The target is an archaeal DUF5615 domain-containing protein: MKFIADENVPLKAIEKLREDMDIKSVIEIKKGMRDLEIVKISSEEKAVIITFDKDFGRLATVSKVKPFGVILLRIQPKSIEYIYKYIKWLIKMNINFNGKLIIARENNIREIKIK

The starting nanobody, numbered sequentially along its chain, is: EVQLVESGGGLVQAGGSLRLSCAASGRTFIILGMGWFRQAPGKERTFVARIFSDGGSTYYADSVKGRFTISRDNAKNTVYLQMNSLKPEDTAIYYCAAFAVGGYGPLDEYWGQGTQVTVSS

This is the structural model for those sequences.
Amino acid sequence: MKFIADENVPLKAIEKLREDMDIKSVIEIKKGMRDLEIVKISSEEKAVIITFDKDFGRLATVSKVKPFGVILLRIQPKSIEYIYKYIKWLIKMNINFNGKLIIARENNIREIKIK
Amino acid sequence: EVQLVESGGGLVQAGGSLRLSCAASGRTFIILGMGWFRQAPGKERTFVARIFSDGGSTYYADSVKGRFTISRDNAKNTVYLQMNSLKPEDTAIYYCAAFAVGGYGPLDEYWGQGTQVTVSS
């Protein structure tokens, strides 16, 4: 499973996550990448988007090109360690990310089908 | 620190049922989720089921889907695993896990000591 993290996910957390998952930050590809470019990469490479940006929730539902999947983090970004441990914990569940917007909070997850 | 105590393991015949319990205790902690993992002899520990603290978000390994049900009692900080239609391949030590922040410590997974489940053919 491939993942692509938006620039609002700290690069140091992404570096730690590479020990457990196939993940790249958009910063490592191109500075200033537009949200629709990220959606296109997600669709073409079958990569799940990880982001703190609520606008990806809306884009996942309204865009002509649908992302492969989106994880919208709705957690407090307390520290680099908190972020990567939460993401690591989340991906170790048996969640089917394909075709879904996952709204991930400390106390629950909401799954929304992308149409 | 969070302490986890499992109970309810034992010997059961194939097709039977068991209910595991895990109680979390300790000073000042916030639990984000609790779950179950299992380790068969000579194998790695593998995911079984997890439940978020709201009690409504549950996830299962494919091998147990439809047979096992995870639930929790938030008032008691207790998670349950109802195991139905048990198979010999379910034989393992079952470990409770909690994803939590205790005191000023980091966010981490905390583990119980495990309870043996043996399913005879």

All structures and binding changes described here are computational predictions, not observations.

The predicted effect of F52R+S53A+G103P on binding, judged against the starting design, is a reduction. In the binder's CDR2, F52 lies against target W89, M93 and N107–I109, while S53 only grazes the target and G103 in CDR3 makes no steady contact. The variant cannot be placed reliably. A charge in this partly hydrophobic site is a plausible cause, though the mutations are not separated.

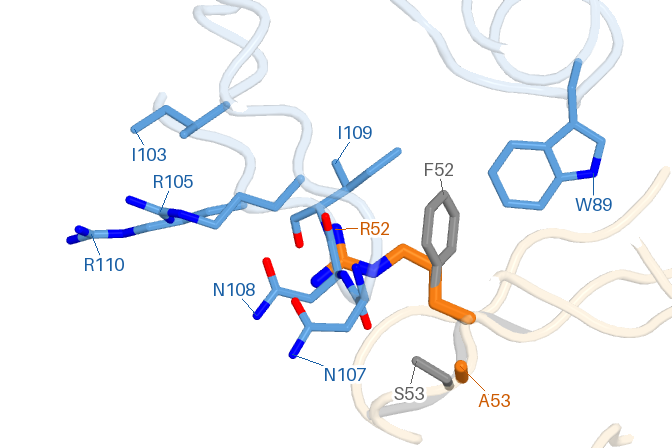
F52R and S53A near target W89 and N107–I109, with old side chains gray, new ones orange and target residues blue. In every panel, a dashed line is a polar contact in that particular model; the text follows the consensus of the predictions, so the two can differ.

Given L32F+F52M, the model expects improved binding, and this variant becomes the running best. In CDR1, F32 keeps the leucine's contact with target E106 but not Y86. M52, flexible and nonpolar, reaches the same target residues as F52. These contacts do not explain the gain.

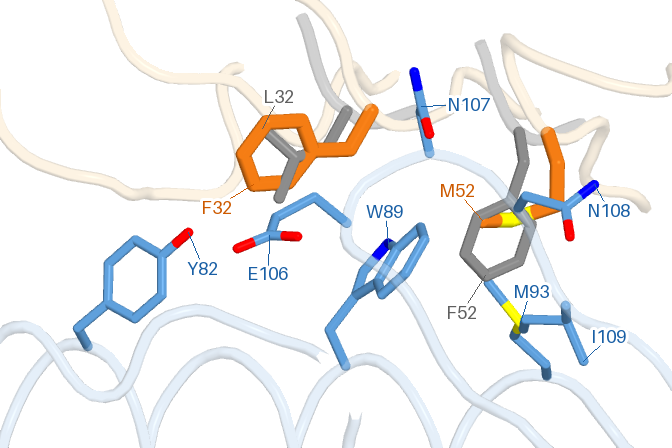
L32F and F52M beside target Y82, W89, M93 and E106–I109.

M52F+D54G+S57N likely makes the nanobody a tighter binder than the running best, and all three mutations are carried forward. The restored F52 has the same partners as M52. G54 keeps the backbone hydrogen bond to target N107, which needs no side chain, but gives up the aspartate's packing there and a bond to N108. Where S57 only brushes target I109, N57 rests against it and hydrogen-bonds to its backbone. No single mutation can be credited.

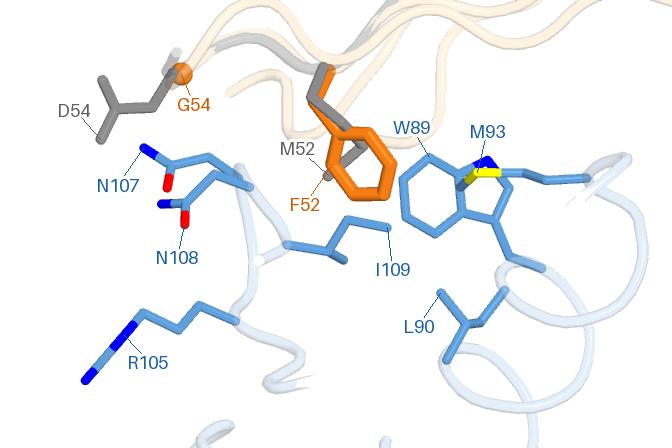
M52F and D54G beside target W89, M93 and N107–I109.

Per the model, F52V+G54S probably lowers affinity sharply. Valine offers much less surface than the ring spanning target W89, M93 and N107–I109, and serine may restrict the backbone that bonds to N107. With no dependable complex, both explanations are inferences.

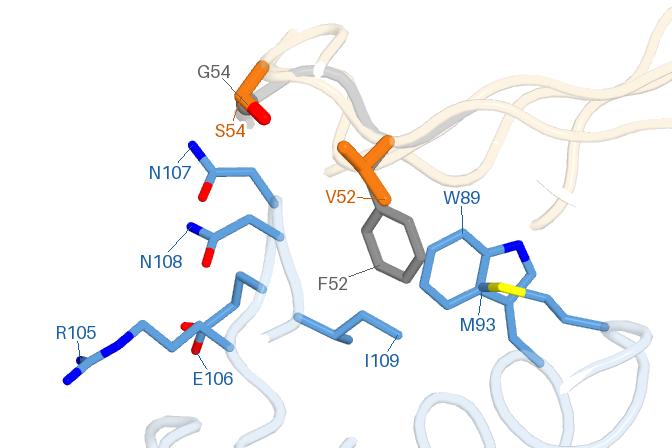
F52V and G54S near target W89, M93 and N107–I109.

The computed effect of F32L+G33I on binding is a large reduction. In the running best, F32 contacts target Y82 and E106, and G33 sits at the edge of target W89. The variant has no clear binding mode. Since the starting design accommodates leucine, crowding by the branched I33 seems the likelier cause.

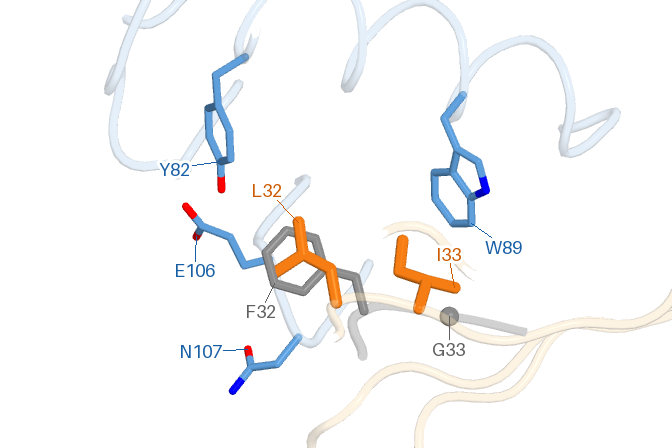
F32L and G33I near target Y82, W89, E106 and N107.

Given S53V+L107Y, the model expects greatly diminished binding. Binder S53 hardly meets target N107, whereas L107 in CDR3 leans on target Y82 and hydrogen-bonds through its backbone to K85. A bulkier tyrosine may fit poorly against this helix, but the variant's placement is uncertain and V53 may contribute.

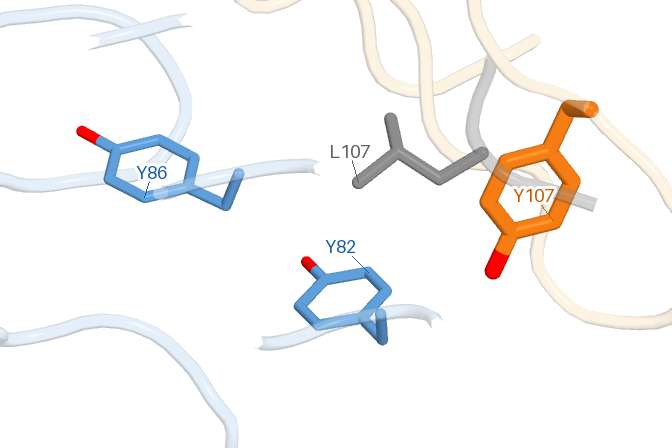
L107Y near target Y82 and Y86.

N57S+P106V is predicted to make the nanobody a tighter binder, and both mutations are kept. S57 retains the hydrogen bond to the backbone of target I109 without the asparagine's packing, so a small hydroxyl appears sufficient. V106, like the proline, only skims target K85, and a salt bridge from binder E109 to target K92 disappears. The contacts leave the improvement unexplained.

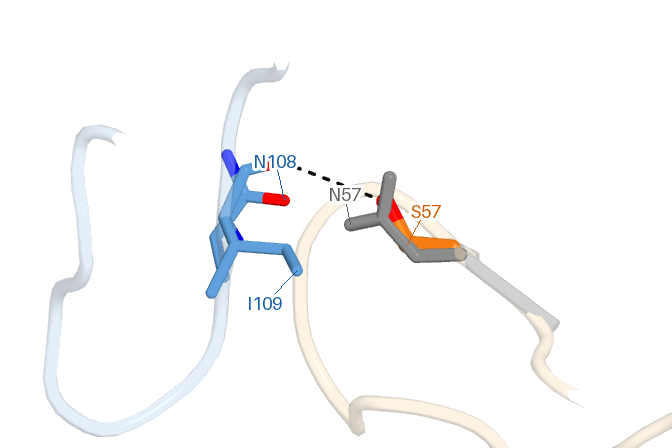
N57S beside target N108 and I109.

Per the model, F52G+Y59R+E109D probably lowers affinity by a wide margin. Besides deleting the F52 ring, it replaces Y59, which covers target M93, I95 and I109 and hydrogen-bonds to E111. It also shortens binder E109, a marginal neighbor of target W89. No reliable complex emerges, plausibly because the hydrophobic patch loses aromatic cover.

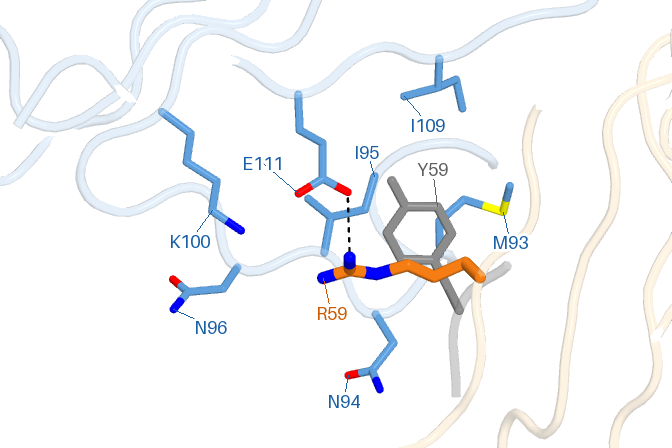
Y59R near target M93, I95, I109 and E111.

Judged against the running best, the predicted effect of G55L on binding is a large reduction. The glycine scarcely reaches target N108; leucine packs against it, and binder E109 regains its salt bridge to target K92. Added contacts do not account for a loss, so the CDR2 turn may depend on backbone angles that favor glycine.

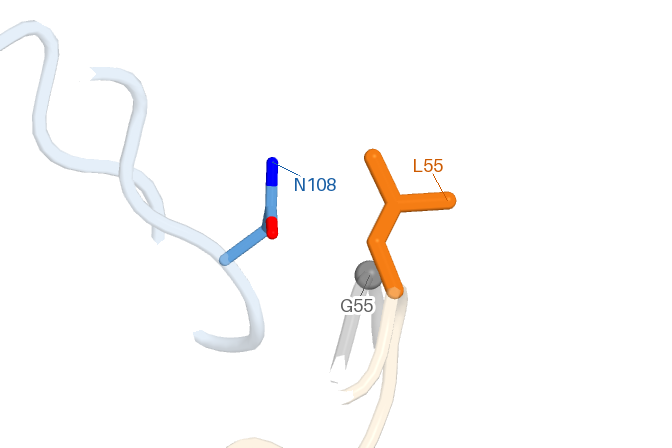
G55L beside target N108.

Given F52L, the model expects much weaker binding. Leucine still meets target W89, M93 and I109 but loses N107 and N108, and binder Y59 loses its packing on M93 and I109. This isolated mutation suggests that hydrophobicity is not enough: position 52 also needs the reach that phenylalanine and methionine share.

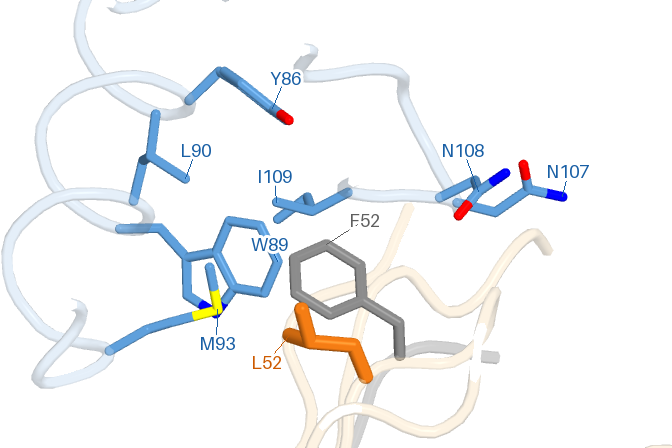
F52L beside target W89, M93 and N107–I109.

F52G+F99I likely makes the nanobody a far looser binder. In the running best, F99 of CDR3 lies along target K85, Y86 and W89, a helical face whose aromatic residues suit a ring. Removing it together with F52 presumably strips much of the nonpolar interface, and the model settles on no trustworthy arrangement.

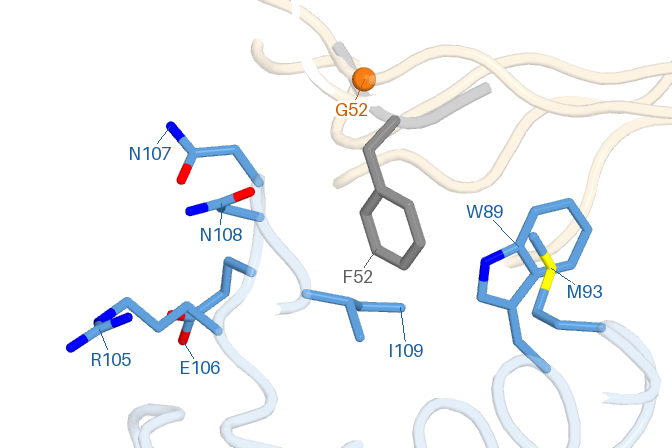
F52G near target W89, M93 and N107–I109.

Per the model, F52H+F99M probably lowers affinity steeply. Histidine puts a smaller, more polar ring by target M93 and I109, and methionine lacks the flat face that F99 presents to target Y86 and W89. Either could matter, and the new contacts cannot be assigned.

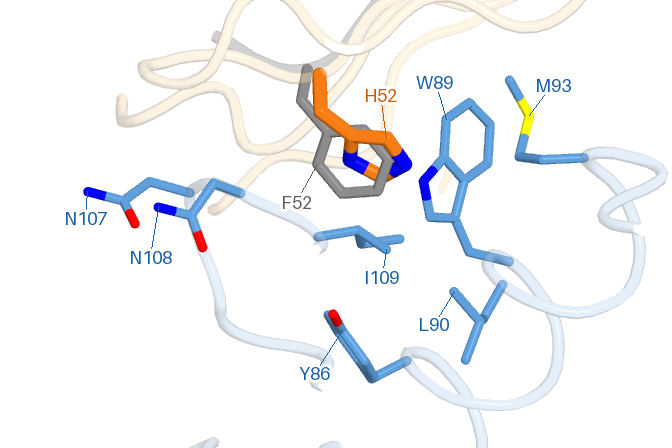
F52H near target Y86, W89, M93 and N107–I109.

The modelled effect of G54L+G55N+L107I on binding is a large reduction. The CDR2 glycines beside target N107 and N108 acquire side chains, and the leucine on target Y82 becomes β-branched. The variant's position is unresolved, but a strained turn would be consistent with G55L.

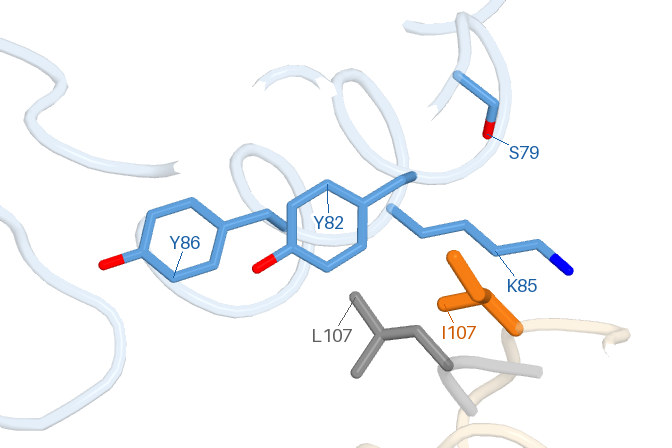
L107I near target Y82, K85 and Y86.

Given S53R+L107I, the model expects strongly diminished binding. I107 preserves the contacts with target Y82 and K85, and R53 stays as peripheral to target N107 as the serine. Elsewhere, binder S57 loses its bond to target I109, R50 its packing on W89, and Y59 its packing on M93. CDR3 gains contacts, which apparently do not offset the loosened CDR2.

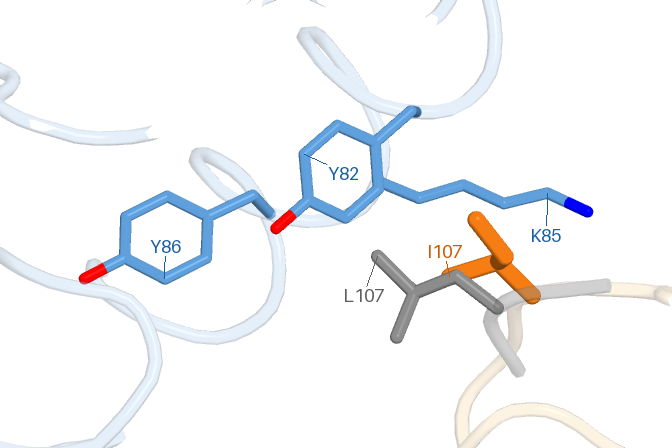
L107I beside target Y82, K85 and Y86.

G33R+F52A is expected to make the nanobody a much looser binder. It introduces a long, charged side chain next to target W89 and cuts the ring on W89, M93 and N107–I109 down to a methyl group. Crowding and lost packing are both plausible, although no credible complex is available to distinguish them.

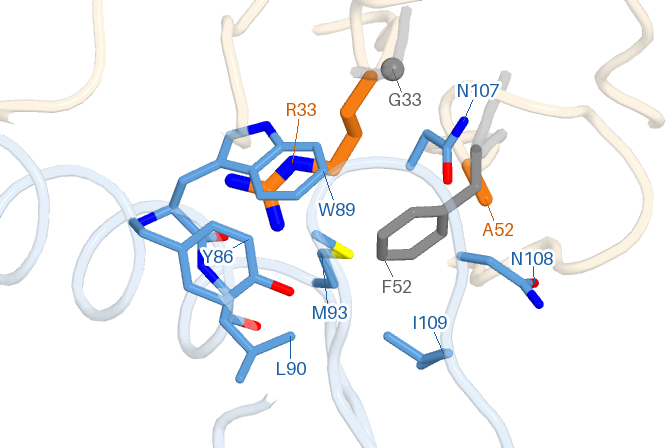
G33R and F52A near target Y86, W89, M93 and N107–I109.

Per the model, R50G probably boosts affinity greatly, and it is kept. R50 lies against target W89 and M93, whereas glycine only just reaches M93. Binder framework residues F37 and F47 now meet target K92, and F32 adds target N107, although F52 loses W89 and Y59 loses I109. Removing a bulky charge from a hydrophobic surface may let the nanobody seat more favorably.

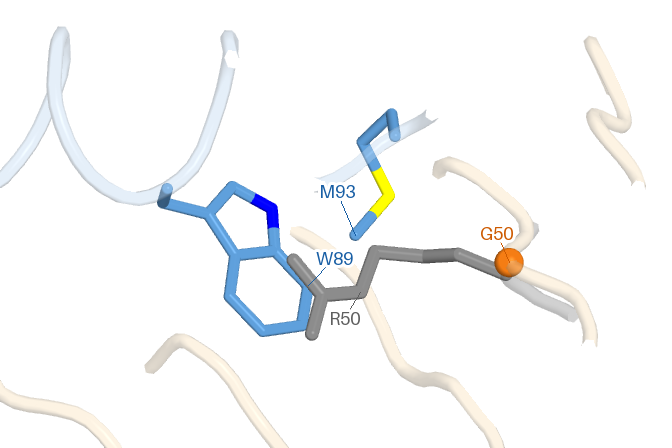
R50G beside target W89 and M93.

The best design overall carries L32F+R50G+D54G+P106V, has a confidently modelled interface, and is predicted to bind far better than the start: EVQLVESGGGLVQAGGSLRLSCAASGRTFIIFGMGWFRQAPGKERTFVAGIFSGGGSTYYADSVKGRFTISRDNAKNTVYLQMNSLKPEDTAIYYCAAFAVGGYGVLDEYWGQGTQVTVSS

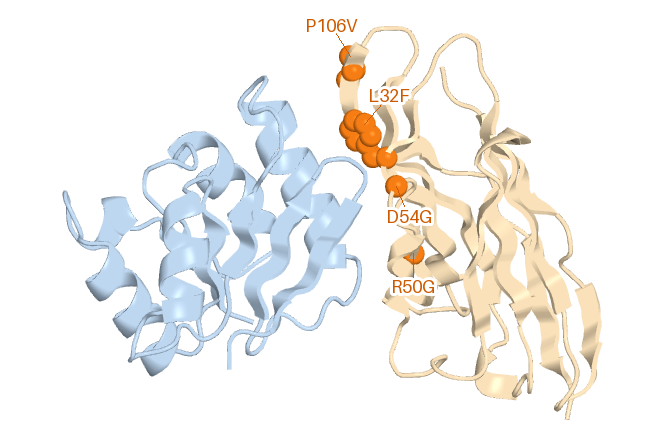
The whole final complex, with the target pale blue, the binder pale orange and side chains that differ from the start as orange spheres.

The predictions favor a binder that covers the target's Y82–M93 face and neighboring N107–E111 segment with aromatic and nonpolar side chains. On the binder, F52 spans target M93 and N107–I109, Y59 covers M93 and I95 and bonds to E111, F99 lies on Y86 and W89, and L107 meets Y82. Binder F32, F37 and F47 extend this cover. Of these residues, only F52 is tested alone.

Around them, the favored design has hydrogen bonds from binder G54 and S57 to the target backbone and from Y60 and D62 to target N94, with salt bridges from binder D108 and E109 to target K85 and K92. The predictions prefer glycine to arginine at binder position 50 and to leucine at 55, and, less certainly, favor glycine at 33 and 54. They argue against short or polar residues at 52, against bulk in the CDR2 turn and, from combined mutations only, against giving up the rings at 59 and 99.